The target is a Rieske domain-containing protein from Chloroflexota.

Target sequence: MGKRVMIGNAADVPATGLKTFNAEGTPIVVARVGERYCAVVNKCPHLGLPIAGGKVENGVITCPFHNSRFDMCTGKNLDWVQGVVGVKLPEWSRRIIALGKEPTPIQSFNVTEEDGKLFVEV

Starting minibinder sequence: GNHEDEGESEEERELREQIIILAILIILDAIEIFLYVFKENGGNPREALEIAARYAYRLFEQIEEFLQ

Computed backbone of the complex, before any changes:
């Protein structure tokens, strides 16, 4: 059982989309997924760039830079480094853009809500 | 014939074109990263340029390695 950290108000998380919070100095991206909240670190595992500018659909966040996709509730990588600037690249060039980084899950957090407040387990 | 070898084979031309396209896309990618960092850091162009340039440099190194 992990330590629970209060990160902010549940009302600040939009019905669609995402909201960034801080968990003891770590930026966390939170989205509503069905009747629950799911959260991942605001740091794409590819190059460490912020992922909060990405789109969220059905609990899946797409990194805005290289379009890796992650399940926000589990952190599982669903697609790895697909392209740049909205252009999908062929496999050989995707390997170049990957810079030797293998498909890697993003750190996810268990989120709970109590009295309108959100908590993550760290 | 060998005339194609003197000018460039179809495979060589296609690879050259793909490398040029990739290089352009890397530059555009770096510009996007620059603009993102510039917006997020309150308009500090030095920091944004350093991050974007380092990123582009790493990618061009990978292209060189790939071509070997």
């Amino acid at each position: 059982m992990g330590k629970r950290v209060m990160i902010g108000n549940a009302a600040d998380v939009p019905a669609t989309g995402l909201k960034t919070f801080n968990a003891e100095g770590t930026p966390i991206v939170v989205a509503r997924v069905g009747e629950r909240y799911c959260a991942v670190v605001n740091k794409c595992p590819h190059l460490g760039l912020p992922i909060a500018g990405g789109k969220v659909e059905n609990g899946v966040i797409t990194c805005p830079f290289h379009n890796s996709r992650f399940d926000m509730c589990t952190g599982k990588n669903l697609d790895w480094v697909q392209g740049v600037v909205g252009v999908k690249l062929p496999e050989w060039s995707r390997r170049i853009i990957a810079l030797g980084k293998e498909p890697t899950p993003i750190q996810s957090f268990n989120v709970t809500e109590e009295d309108g407040k959100l908590f993550v387990e760290v | 014939g060998n005339h194609e070898d003197e000018g460039e084979s179809e495979e060589e031309r296609e690879l050259r074109e793909q490398i040029i396209i990739l290089a352009i896309l890397i530059i555009l990618d770096a510009i996007e990263i620059f603009l993102y960092v510039f917006k997020e850091n309150g308009g500090n162009p030095r920091e944004a340029l350093e991050i974007a340039a380092r990123y582009a440099y790493r990618l061009f190194e990978q292209i060189e390695e790939f071509l070997q």

All structures and effects on binding here are a prediction model's presumably reasonable guesses, not measurements.

## Candidate 1: D29K/E32L

In the binder's first helix, D29 hydrogen-bonds to target H66 and rests against H66 and V84, while E32 grazes target P64 and V85. D29K/E32L is expected to reduce affinity sharply, so the starting design remains the current lead. No reliable bound structure emerges. Lysine cannot accept a hydrogen bond as aspartate does, which may matter, but the edits are not tested separately.

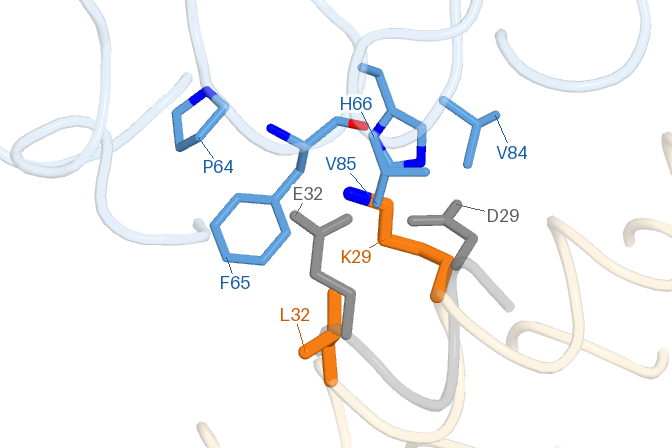
D29K/E32L near target P64, F65, H66, V84 and V85, with old side chains gray, new ones orange and target residues blue. Here and below, any dashes link polar atoms that lie close in one sampled model; the text follows the consensus of the predictions, so the two can differ.

## Candidate 2: D29L/E32Q

D29L/E32Q neutralizes the same two acids, one bonded to target H66 and the other skimming target P64 and V85. Computed binding drops steeply, and the binder's placement is uncertain. No positive charge is introduced this time, suggesting that losing the original side chains is trouble enough.

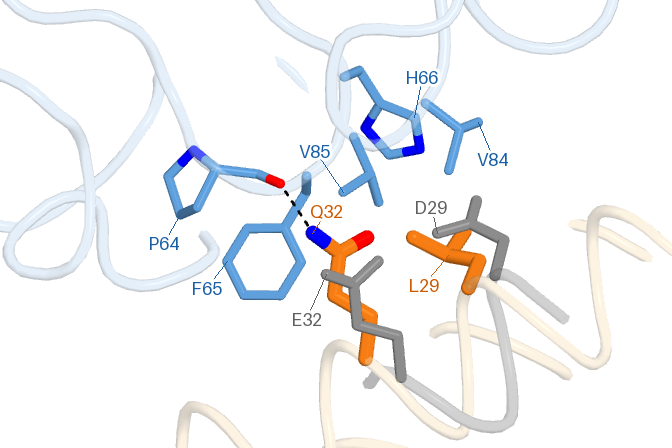
D29L/E32Q beside target P64, H66, V84 and V85.

## Candidate 3: L28H/Y55F

Binder L28 contacts target V85, and Y55, in the second helix, lies against target L47 and hydrogen-bonds to H66. L28H/Y55F is predicted to be very harmful, leaving no dependable complex. The cause could be a polar histidine beside a valine, the missing tyrosine hydroxyl, or both.

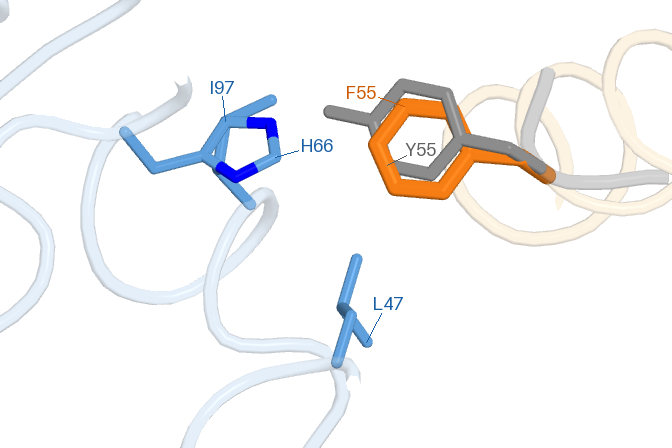
Y55F with target L47, H66 and I97.

## Candidate 4: Q18V/I33V

Q18V/I33V shortens binder Q18, which touches target W92, and binder I33, which meets target L49 and F65. The pair underperforms in silico and has no trustworthy placement. Valine may have too little reach at either site.

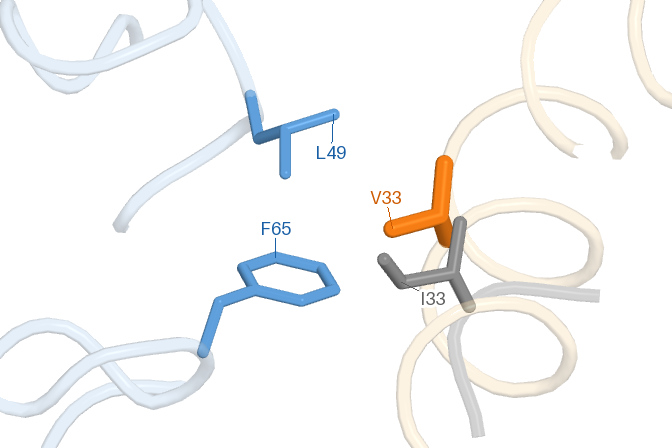
I33V next to target L49 and F65.

## Candidate 5: E32Y

E32Y replaces a binder glutamate that only brushes target P64 and V85. It is expected to enhance affinity and becomes part of the current lead. The new tyrosine lies against target F65, and an aromatic ring probably suits this nonpolar patch better than a charge. Binder D29 loses some packing with target H66 but keeps the hydrogen bond.

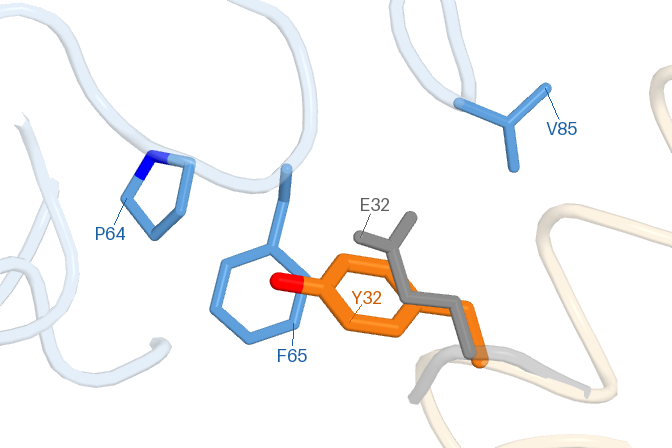
E32Y among target P64, F65 and V85.

## Candidate 6: L22D

In the current lead, L22 nestles among target L89, W92 and S93. With L22D, computed binding goes far down. The aspartate keeps those neighbors, adds target P90 and hydrogen-bonds to S93, and binder D29 regains its packing with target H66. However, binder L25, L28 and Y55 lose packing with target V84, V85 and H66, respectively. A new hydrogen bond probably cannot repay the cost of burying a charge in hydrophobic surroundings.

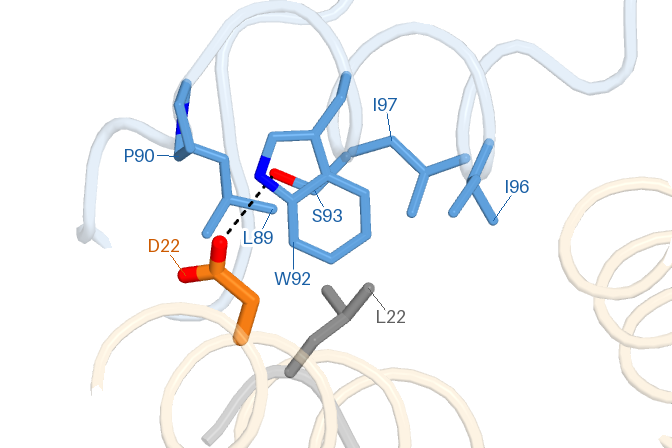
L22D amid target L89, P90, W92 and S93.

## Candidate 7: Q62E

Q62E puts a charge on binder Q62, which lightly touches target I96 and L99. The edit is predicted to be harmless but brings no gain and is not kept. Glutamate makes the same glancing contacts, so its charge can presumably stay in water.

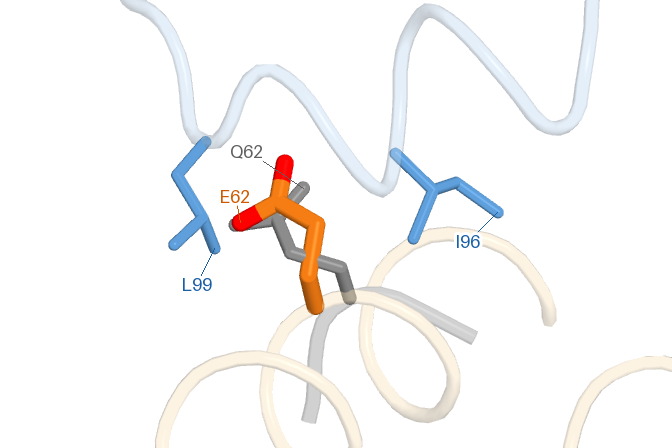
Q62E near target I96 and L99.

## Candidate 8: L25T

Binder L25 sits against target V84 and V87. L25T underperforms badly in silico, with no credible bound arrangement. Threonine is shorter and more polar, and less favorable in a helix, so it likely covers the two valines poorly.

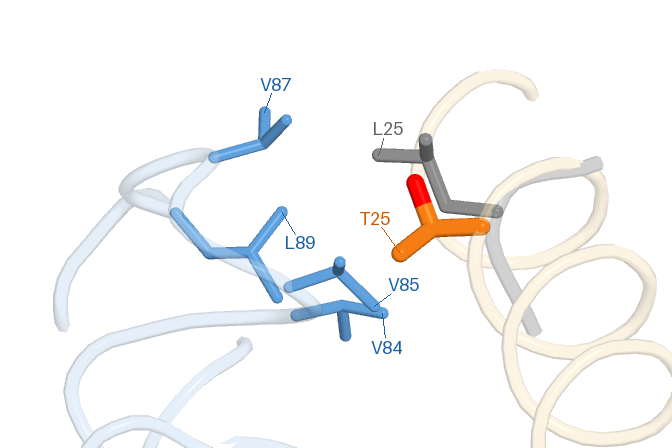
L25T facing target V84, V85, V87 and L89.

## Candidate 9: D29S/I63F

D29S/I63F alters binder D29, which bonds to target H66 and touches V84, and binder I63, which contacts target I96. A large loss of affinity is predicted, and the complex cannot be modelled reliably. Serine may be too short for the hydrogen bond, or phenylalanine may crowd its site.

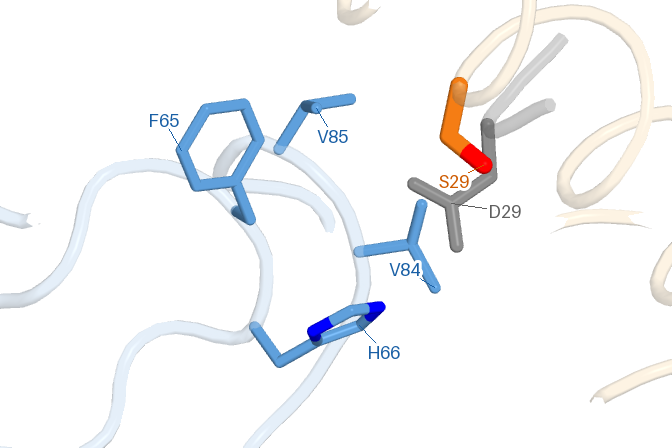
D29S with target F65, H66, V84 and V85.

## Candidate 10: R58T/F66Y

On the binder's second helix, R58 leans on target L99, and F66 on target W92 and I96. R58T/F66Y is expected to reduce affinity. Both new residues keep those partners, and binder Q18 even gains a hydrogen bond to target W92, so the contacts do not explain the decline.

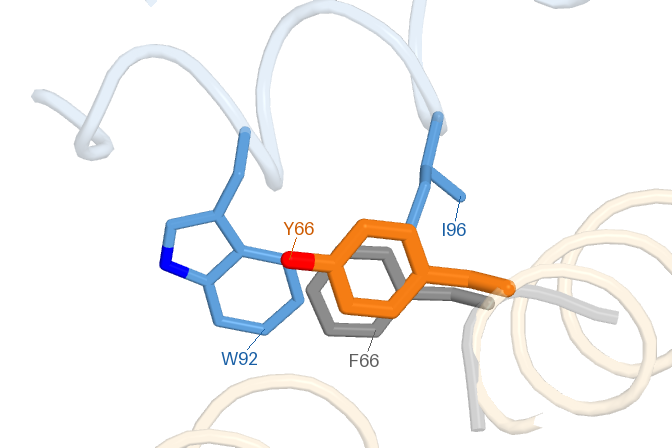
F66Y beside target W92 and I96.

## Candidate 11: D29W/R58Y/L59Q

These edits replace binder D29, the partner of target H66; R58, which meets target L99; and L59, which touches target I96, I97 and L99. The combination is predicted to be severely harmful and yields no convincing complex. A bulky tryptophan in place of the bonding aspartate is a plausible cause, though the other edits may contribute.

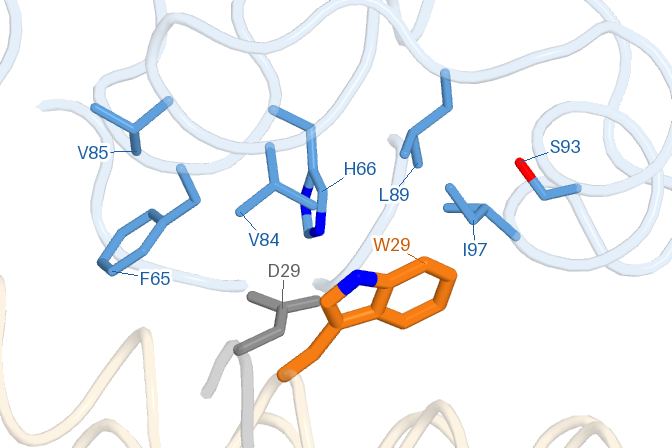
D29W with nearby target residues, including F65, H66 and V84.

## Candidate 12: I19V

I19V trims a binder side chain that rests on target W92. Computed binding is essentially unchanged, and the current lead keeps I19. Valine only skims the tryptophan, which suggests that close contact here contributes little.

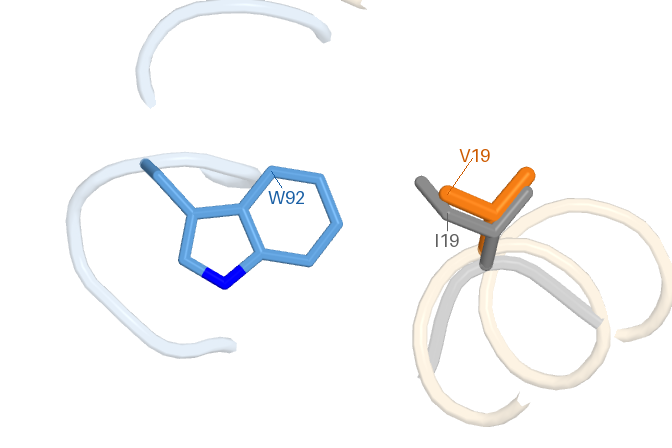
I19V next to target W92.

## Candidate 13: V37M/E40Y

Late in the binder's first helix, V37 hardly reaches target L49, and E40 has no consistent partner. V37M/E40Y outperforms the current lead in silico, and both edits are carried forward. Binder M37 now contacts target L49 and P50, while Y40 settles against that same proline. The longer methionine and the aromatic ring likely extend the hydrophobic interface, although their separate shares are unknown.

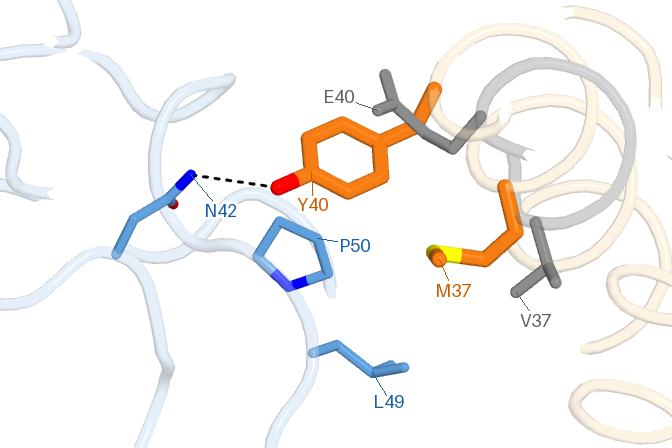
V37M/E40Y near target N42, L49 and P50.

## Candidate 14: Y32E/M37T/R58E

Binder Y32 covers target F65, M37 covers target L49 and P50, and R58 touches target L99. Y32E/M37T/R58E is expected to reduce affinity greatly. Binder E32 and T37 make only faint contacts, while E58 still meets target L99, as binder Y55 now does too. Lost nonpolar coverage is a likely reason, and the charge reversal at position 58 may add to it.

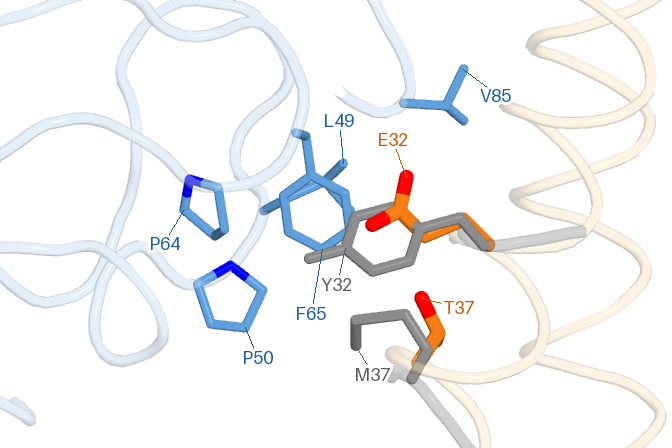
Y32E/M37T with target L49, P50, P64, F65 and V85.

## Candidate 15: H3P

H3P changes a loop residue near the binder's N-terminus that has no lasting contact with the target. The predicted effect is neutral, and the edit is not adopted. Proline finds no partner either, so this position seems to lie outside the interface, although binder Y55 picks up a contact with target L99.

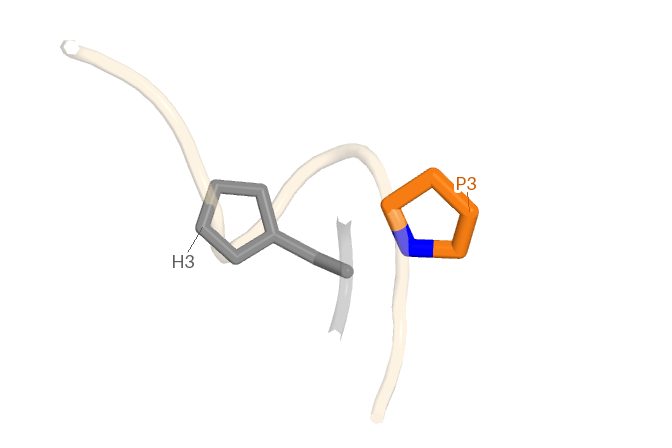
H3P, with no target residue close enough to draw.

## Candidate 16: D29L/I33M

Binder D29 still bonds to target H66 and touches V84, while I33 fits against target L49 and F65. D29L/I33M sends computed binding far down, with no dependable placement. Methionine may fit poorly, but the result echoes the earlier candidates lacking D29 and points to the lost hydrogen bond.

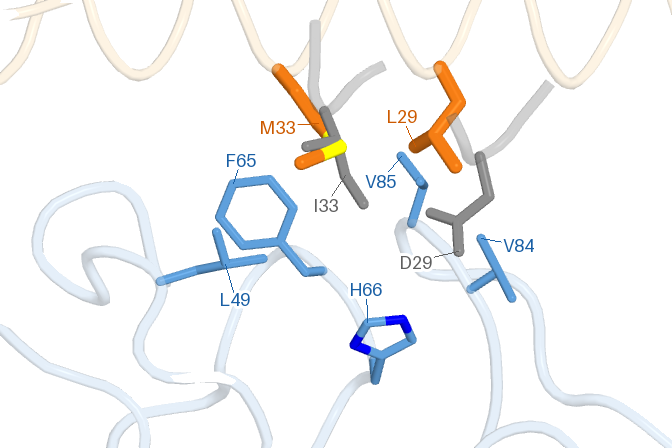
D29L/I33M among target L49, F65, H66 and V84.

## Candidate 17: Y32E/R58K/F66Y

Here the edits fall on binder Y32, which contacts target F65; R58, beside target L99; and F66, against target W92 and I96. Together they are predicted to be harmful. Binder K58 and Y66 retain their partners, but E32 lies against target V85 instead of F65, and binder L59 loses target I96. Removing the ring at position 32 probably costs something, given the effect of E32Y alone.

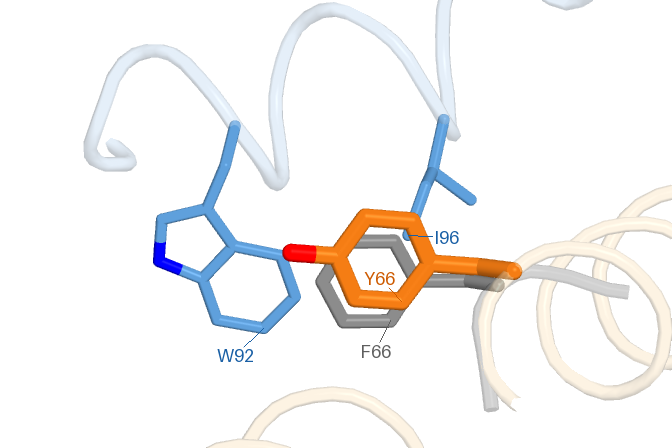
F66Y alongside target W92 and I96.

## Candidate 18: L28A/I51M/L59S

In the current lead, L28 and I51 only graze target V85 and L49, respectively, whereas L59 sits against target I96, I97 and L99. L28A/I51M/L59S is predicted to be helpful, and all three edits are kept. Binder M51 now presses against target L49, while A28 and S59 make only light contacts. Binder L22 and Q62 gain packing with target I96, and binder Y55 loses both its hydrogen bond and its packing with target H66. Methionine's reach may help, or the smaller side chains may let the helices settle differently, but no single edit can be credited.

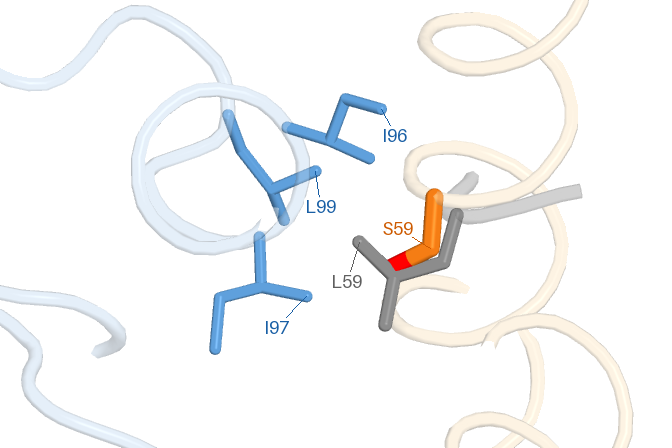
L59S near target I96, I97 and L99.

## The resulting design and what the target favors

Candidate 18 is the best design overall. It carries L28A/E32Y/V37M/E40Y/I51M/L59S and far outperforms the starting design in silico, with a confidently predicted interface.

Final sequence: GNHEDEGESEEERELREQIIILAILIIADAIYIFLYMFKYNGGNPREALEMAARYAYRSFEQIEEFLQ

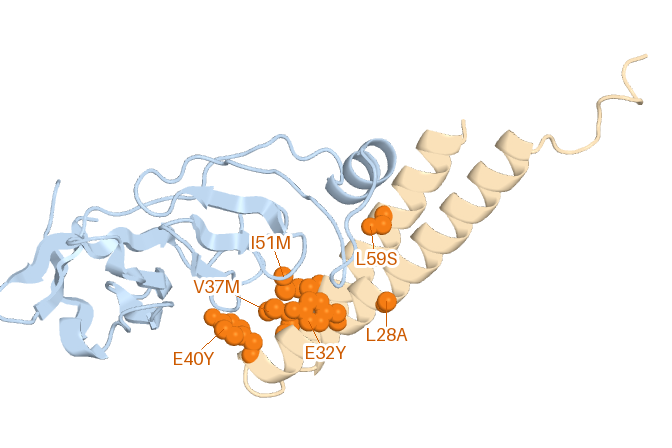
The final complex, with the target pale blue, the binder pale orange and side chains that differ from the start as orange spheres.

The predictions favor a broad hydrophobic face around one polar anchor, binder D29, hydrogen-bonded to target H66. Every candidate replacing this aspartate fares far worse, though each also carries other edits. Single edits support leucine at binder position 22, against target W92, S93 and I96; leucine at 25, against target V84 and V87; and tyrosine at 32, against target F65.

Around target L49, P50 and F65, the modelled interface favors sizable nonpolar or aromatic side chains, supplied by binder I33, Y36, M37, Y40 and M51, with Y55 on nearby target L47. Binder Q18, I19, Q62, I63 and F66 line target W92, I96 and L99, and binder R58 hydrogen-bonds to the backbone of target L99. Small residues are tolerated at binder positions 28 and 59, at least alongside M51.

The predictions argue against burying a charge at binder position 22, placing a short polar residue at 25, giving up D29, or returning to glutamate at 32. They also caution against F66Y, which appears only in underperforming candidates, though always with an edit at position 58.